Client: The target is the thiosulfate oxidation carrier complex protein SoxZ, from Pseudomonadota.

Target sequence: MSKRTRRIVMPATAQAGETIKIRTAIQHPMITGHTDAGPNVAPRKIIHTFAVAYLDAEVLRIDVAPGIAANPFFAFNLRARSSGDVVFTWIDDTGEVIVETRQLTVT

Starting minibinder: MSIRWRTIDIYDPEDGEAEIKIRFPEPDEDSPVFIEASLDDDGTDEVITIEVEAEDDDDGRQRVSVTGPDGAVFKARLYD

The predicted pose of the binder on its target:
């Protein structure tokens, strides 16, 4: 079972033209400071790319350089236009891609 | 679609290398781009706050604020 929890907090509905705030978080399974780990401990995993698409168009992309470790919590605003999907993508050091989708209903 | 895209590069103040690159659509006067990113590698809340306001019509300058933990100011480059 994956222990990685993904949290997305956003309204389910909005009026057209309304700016909504979206909070995203992903629980990172690795412990910071693996300096005392033995040879069998999994290597450090960090998220280095976060992207958001709305109505099938990318609306935000955050790339973090490999030399900076991050357990990203990203909060950002989004202007609601029409009903559709908001798609969230995280990519980690190993190339694993994590995708979450939430529907926004616009009135 | 005629959406103008902007890119901001945020640089490590010590070595001058780009650390974070963000791409986003042009903000408008009523909806500035506001992004908070937490870079937590040891359980501390190291937060970088990015705010980009719409381009000023009078002088064409776009207001950008990038602050790190304890109010540290990061170098940033804003471009298309």
């Amino acid at each position: 079972m994956s222990k990685r929890t993904r949290r997305i907090v956003m309204p389910a509905t909005a009026q057209a033209g309304e700016t909504i705030k979206i909070r995203t978080a992903i629980q990172h399974p690795m412990i910071t400071g693996h300096t005392d780990a033995g040879p069998n401990v999994a290597p450090r995993k960090i998220i280095h790319t976060f992207a958001v698409a709305y109505l099938d168009a990318e609306v935000l992309r955050i790339d973090v350089a490999p030399g900076i470790a991050a357990n990203p919590f990203f909060a950002f605003n989004l202007r609601a236009r029409s009903s559709g999907d908001v798609v969230f993508t995280w990519i980690d050091d190993t190339g694993e891609v994590i995708v979450e989708t939430r529907q926004l209903t616009v009135t | 679609m005629s959406i103008r895209w902007r890119t901001i590069d945020i640089y490590d103040p010590e070595d001058g290398e780009a650390e974070i690159k963000i791409r986003f659509p042009e903000p408008d006067e009523d909806s500035p781009v506001f992004i908070e990113a937490s870079l937590d590698d040891d359980g501390t809340d190291e937060v970088i706050t990015i705010e980009v306001e719409a381009e000023d019509d009078d002088d064409g300058r776009q207001r950008v604020s990038v602050t790190g933990p304890d109010g540290a100011v990061f170098k940033a480059r804003l471009y298309d």

Consultant: All structures and binding outcomes here are computed, not measured.

Client: The first design puts F34Y/A37L into the binder. What happens?

Consultant: Both sit in binder strand 3, where Phe34 grazes target Lys21, Ala75, Phe76 and Asn77, and Ala37 rests against target Phe74. The design is a better predicted binder and becomes the reference. Tyr34 makes backbone hydrogen bonds with target Asn77, and Leu37 stays on Phe74. Improved strand pairing or fuller hydrophobic packing could be responsible, but neither substitution is isolated.

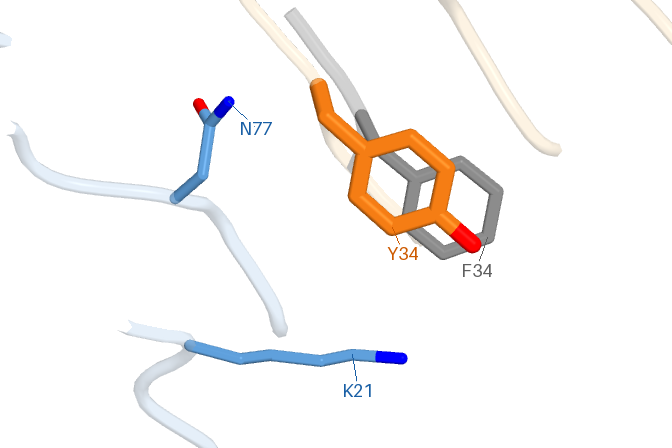
F34Y, with the old side chain gray, the new one orange, and target Lys21 and Asn77 blue. Here and below, any dashes link polar atoms that lie close in one sampled model; the text counts only contacts that most of the models share.

Client: What about E36Y?

Consultant: Binder Glu36, in strand 3, forms a salt bridge with target Lys21 and pairs its backbone with target Ala75. The substitution is predicted to diminish binding, so the reference stands. Tyr36 keeps the backbone bond and lies against Ala75, but that packing apparently cannot replace the charge pair.

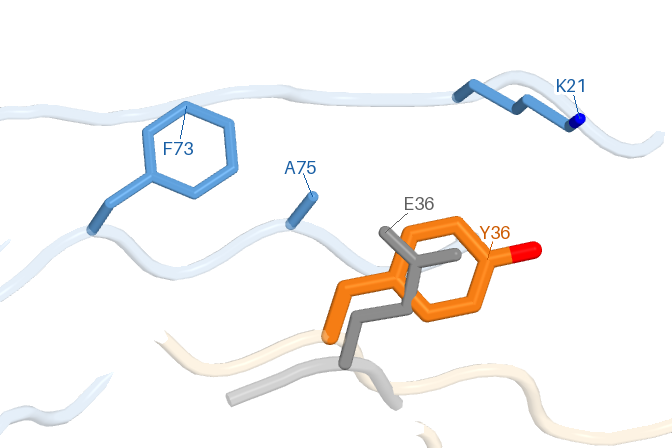
E36Y beside target Lys21, Phe73 and Ala75.

Client: How does E19L/E29D fare?

Consultant: Binder Glu19, in strand 2, shares a backbone hydrogen bond with target Ala65, while loop residue Glu29 has no lasting contact. The pair is predicted to boost binding and is carried forward. Leu19 keeps the bond and adds hydrophobic contact with target Ile68. Asp29 forms a salt bridge with target Arg79 as binder Asp28 loses its own. Either substitution could supply the gain.

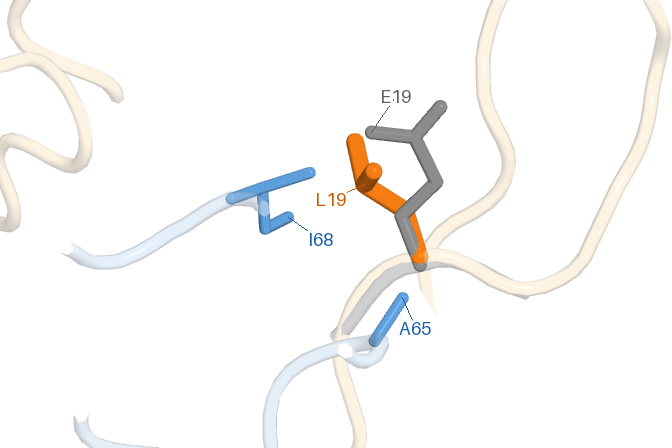
E19L with target Ala65 and Ile68.

Client: And P25L?

Consultant: Binder Pro25, in strand 2, leans on target Val59. Leucine is predicted to be tolerated, with no clear change, so the reference keeps proline. Leu25 still touches Val59 and adds a backbone hydrogen bond to it. Leucine has the amide hydrogen that proline lacks, yet the extra bond brings no evident benefit.

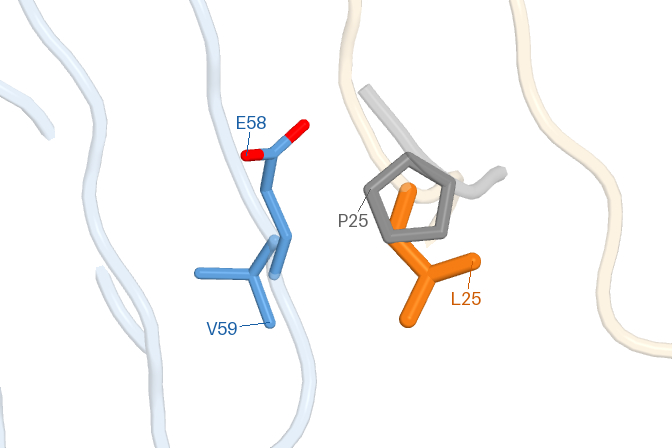
P25L near target Glu58 and Val59.

Client: What does R23F do?

Consultant: Binder Arg23, in strand 2, pairs its backbone with target Arg61. This design is a far poorer predicted binder and is set aside. It has no reliable placement on the target, so its contacts cannot be read. Arginine may suit the acidic target residues along that strand, but this is conjecture.

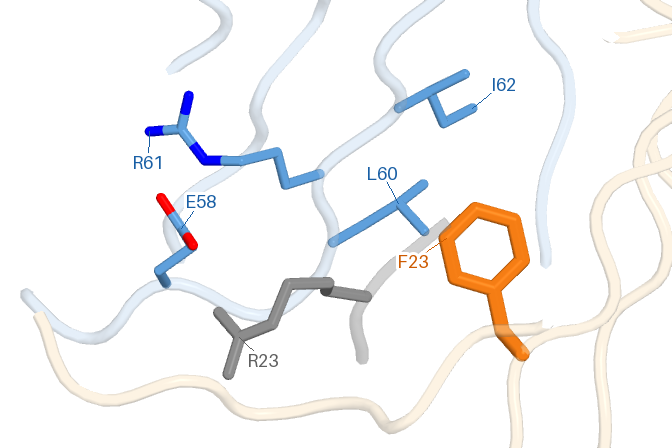
R23F laid onto the reference pose, with target Glu58, Leu60, Arg61 and Ile62.

Client: Does S31E change anything?

Consultant: In the reference, binder loop residue Ser31 hydrogen-bonds to target Arg79. Predicted binding stays about the same, and serine is retained. Glu31 lies against Arg79 without forming a salt bridge, so an opposite charge nearby does not guarantee a gain.

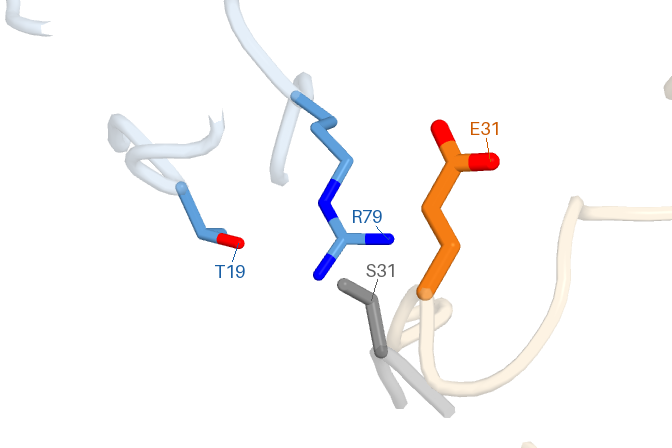
S31E alongside target Thr19 and Arg79.

Client: What comes of S38I/D42P?

Consultant: Binder Ser38, in strand 3, pairs its backbone with target Phe73, and loop residue Asp42 has no regular partner. Together the substitutions are predicted to be severely damaging, and neither is kept. Ile38 retains the bond and adds packing against Phe73, while Pro42 skims target Ala70. However, the salt bridges from binder Asp29 to target Arg79 and binder Asp41 to target Arg44 vanish, as does binder Leu39's contact with target Ala69. A reshaped loop may explain part of this.

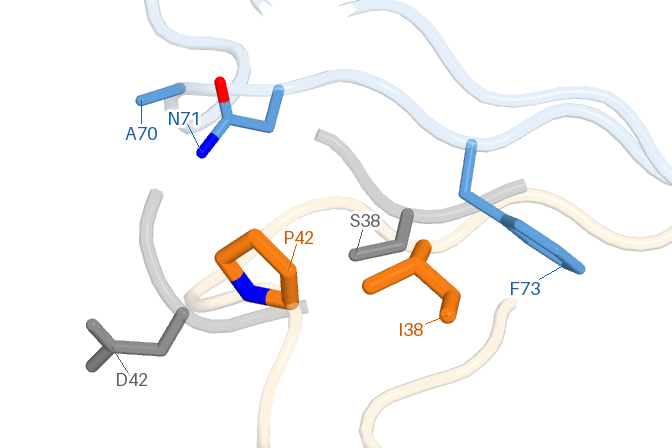
S38I/D42P with target Ala70, Asn71 and Phe73.

Client: How about P32A/E36A?

Consultant: Binder Pro32, in a loop, only brushes target Asn77, whereas Glu36 has its salt bridge to target Lys21. The result is a poorer predicted binder, leaving the reference unchanged. Ala32 makes no consistent contact, and Ala36 keeps only the backbone bond to target Ala75. The missing salt bridge is a likely cause, as with E36Y, although removing proline could also loosen the loop.

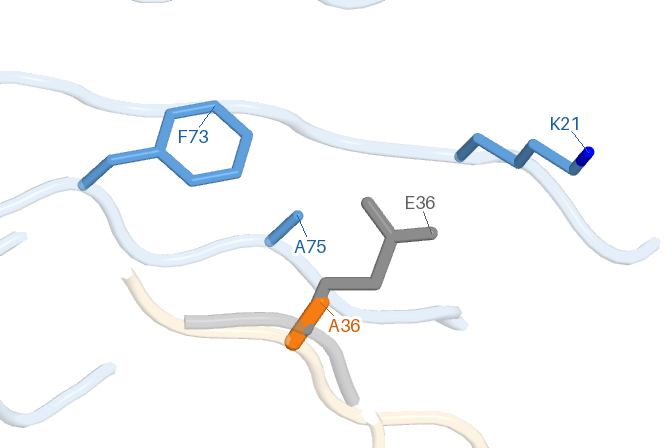
E36A with target Lys21, Phe73 and Ala75.

Client: What is the prediction for I35T?

Consultant: Binder Ile35, in strand 3, nestles against target Leu60. Threonine is predicted to diminish binding, so isoleucine stays. Thr35 makes only glancing contact with target Ile62, Ala75 and Phe76, and binder Leu39 leaves target Ile68 and Ala69. A smaller, polar side chain probably fills this hydrophobic patch less well.

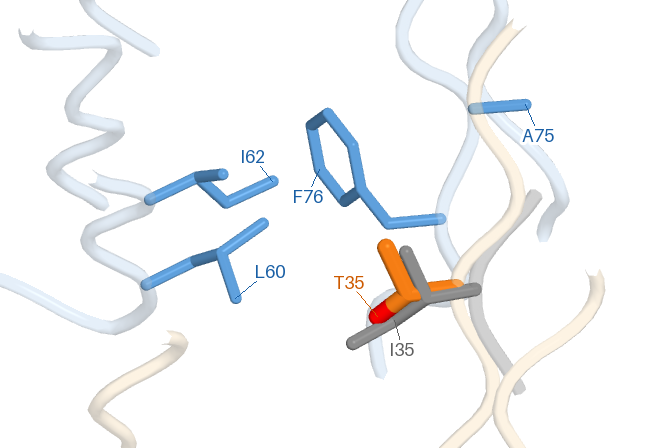
I35T among target Leu60, Ile62, Ala75 and Phe76.

Client: And I22A/D41K?

Consultant: Binder Ile22, in strand 2, sits against target Ile62. Binder Asp41, in a loop, forms a salt bridge with target Arg44 and touches target Ala70. The combination is predicted to be damaging and is dropped. Ala22 scarcely reaches target Arg61 and Ile62, and Lys41 has no stable contact. Both lost hydrophobic bulk and charge reversal near an arginine are plausible causes.

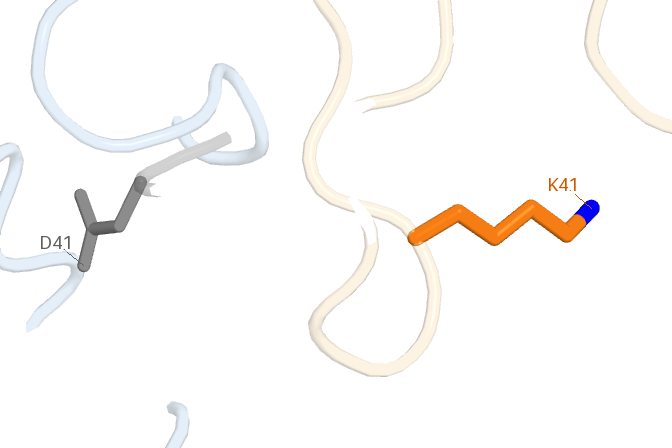
D41K, with the old binder laid onto the new pose and no target residue close enough to draw.

Client: What happens with Y34I?

Consultant: Binder Tyr34 pairs its backbone with target Asn77. Isoleucine is predicted to be advantageous, and this design becomes the reference. Ile34 only grazes target Ala75, Phe76 and Asn77, while binder Asp41 trades its salt bridge with target Arg44 for a backbone bond with target Asn71. The local contacts do not explain the gain; isoleucine's preference for strands may contribute.

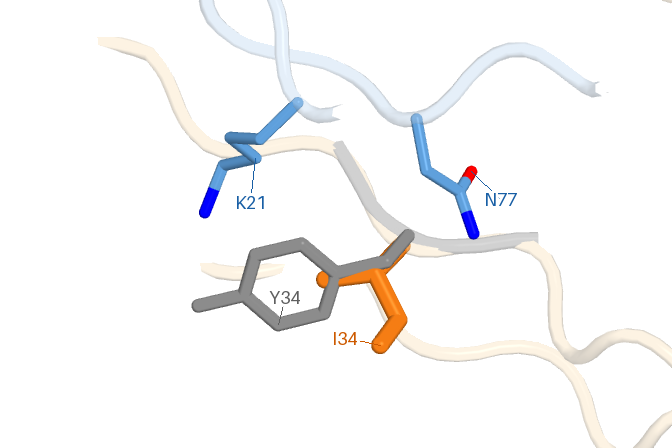
Y34I near target Lys21 and Asn77.

Client: How does S38I/D42P behave on this reference?

Consultant: Binder Ser38 still pairs with target Phe73, and Asp42 still lacks a steady partner. The design is again a far poorer predicted binder and is not adopted. Ile38 lies against Phe73 and Pro42 against target Asn71, but binder Leu19 loses target Ile68, and binder Leu39 loses target Val64 and Ala69. The new packing seems to come at the expense of more useful contacts.

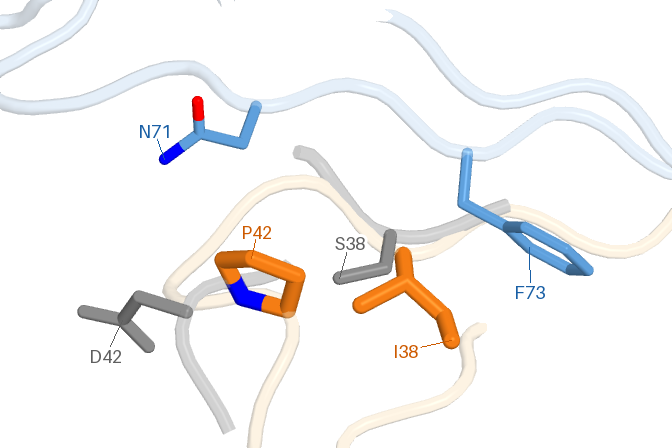
S38I/D42P beside target Asn71 and Phe73.

Client: And D42P alone?

Consultant: Binder Asp42 has no persistent target contact to lose. Even so, proline is predicted to diminish binding, and the reference holds. Pro42 meets target Asn71, while binder Leu39 comes away from target Val64, Ile68 and Ala69, perhaps because proline restricts the loop's shape. The penalty is smaller than for the pair, suggesting that S38I adds harm, at least alongside proline.

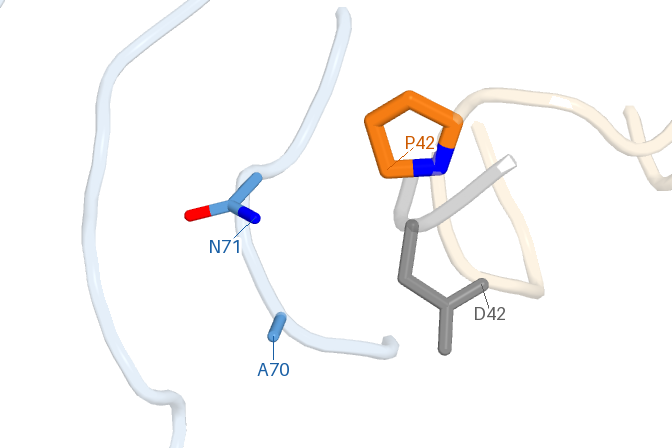
D42P with target Ala70 and Asn71.

Client: What about D30S/G43R?

Consultant: Binder Asp30 and Gly43 lie in loops, neither regularly touching the target. This is a poorer predicted binder, so both original residues remain. Ser30 and Arg43 also make no steady contact, yet binder Leu19 loses target Ile68, and binder Leu39 loses target Val64 and Ile68. The effect may be indirect, through loop shape or reduced negative charge.

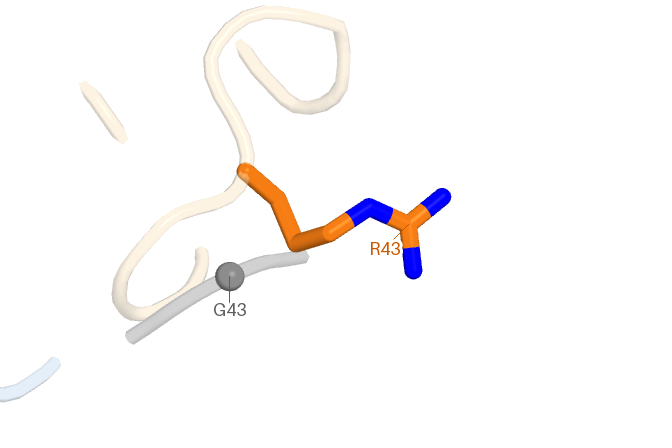
G43R, with no target residue near enough to draw.

Client: How does V33M/E36I turn out?

Consultant: In binder strand 3, Val33 has no regular target contact, while Glu36 engages target Lys21 and the backbone of target Ala75. The pair is predicted to diminish binding sharply and is discarded. Met33 just brushes target Leu60. Ile36 keeps the backbone bond without the salt bridge, and binder Leu39 loses target Val64, Ala69 and Ala70. This again points to the charge pair, although methionine may share the blame.

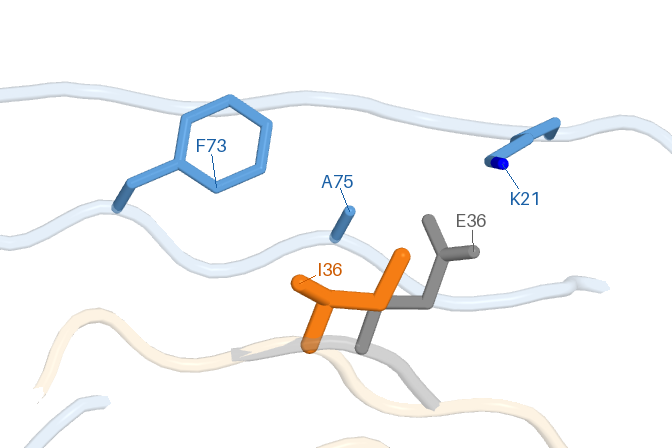
E36I near target Lys21, Phe73 and Ala75.

Client: What does R23F/D41L give?

Consultant: Binder Arg23 and Asp41 make backbone bonds with target Arg61 and Asn71, respectively. The substitutions are predicted to be highly damaging, and the reference stays. Phe23 keeps its bond and rests on Arg61, but Leu41 loses Asn71 and merely skims target Gly67. Binder Leu19 and Leu39 also lose packing. A shifted loop may matter, though R23F alone already carries a large predicted penalty on an earlier reference.

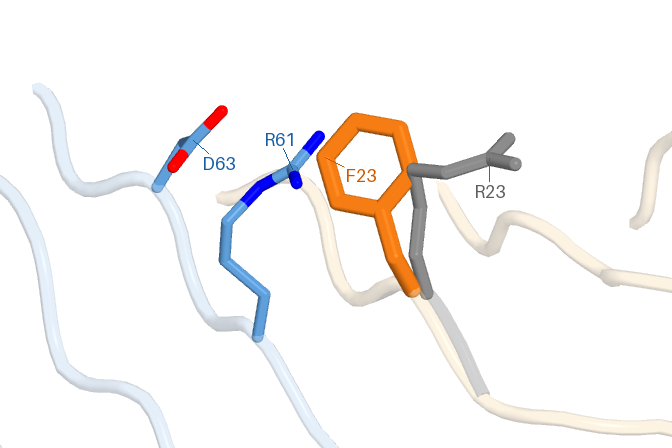
R23F with target Arg61 and Asp63.

Client: And D30S by itself?

Consultant: Binder Asp30 has no steady target partner. Serine gives a poorer predicted binder and is not kept. Ser30 has no partner either, while binder Leu39 loses target Val64, Ile68 and Ala69. Contacts at position 30 do not explain this, but it means G43R need not be the cause of the earlier pair's decline.

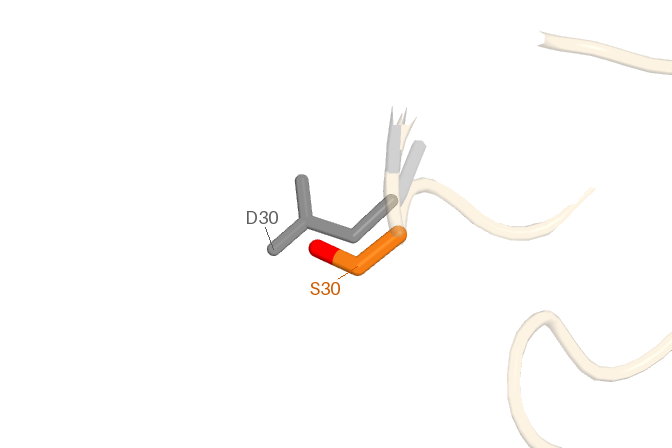
D30S, with no target residue close enough to show.

Client: Which design is best overall?

Consultant: The reference established by Y34I, a far better predicted binder than the start, with a confidently modelled interface. Relative to the start, it carries E19L/E29D/F34I/A37L.

Final sequence: MSIRWRTIDIYDPEDGEALIKIRFPEPDDDSPVIIELSLDDDGTDEVITIEVEAEDDDDGRQRVSVTGPDGAVFKARLYD

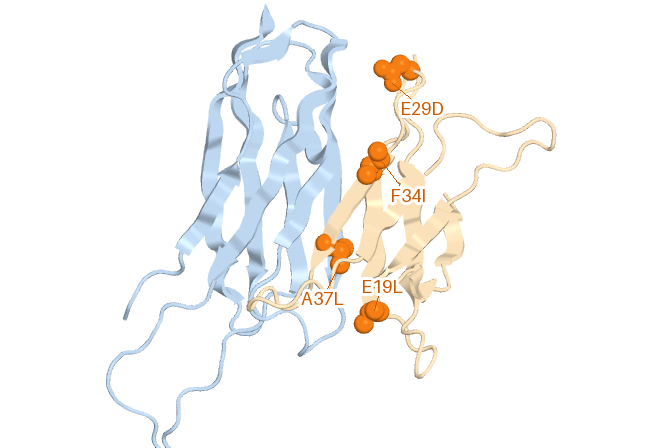
The whole final complex, with the target pale blue, the binder pale orange and side chains that differ from the start as orange spheres.

Client: What does this target want from a binder?

Consultant: The predictions favor backbone pairing along the target's strand edges. Binder Leu19, Lys21 and Arg23 pair with target Ala65, Asp63 and Arg61, while binder Glu36 and Ser38 pair with target Ala75 and Phe73.

They also favor hydrophobic side chains beside that pairing: binder Leu19 on target Ile68, binder Ile22 on target Ile62, binder Leu37 on target Phe74, and binder Leu39 across target Val64, Ile68 and Ala69. Isoleucine is preferred at binder positions 34 and 35, and position 25 accepts proline or leucine.

Acidic side chains suit the surrounding positive charges: binder Glu36 for target Lys21, binder Asp28 and Asp29 for target Arg79, and binder Asp40 for target Arg44. Glu36 has the firmest support, since every design replacing it is a poorer predicted binder.

The predictions also argue against R23F, D30S, I35T and D42P, especially D42P combined with S38I. Many poorer designs lose Leu39 packing, though so does the tolerated S31E, making that a warning sign only. Even binder loop residues that make no steady target contact can matter to predicted binding.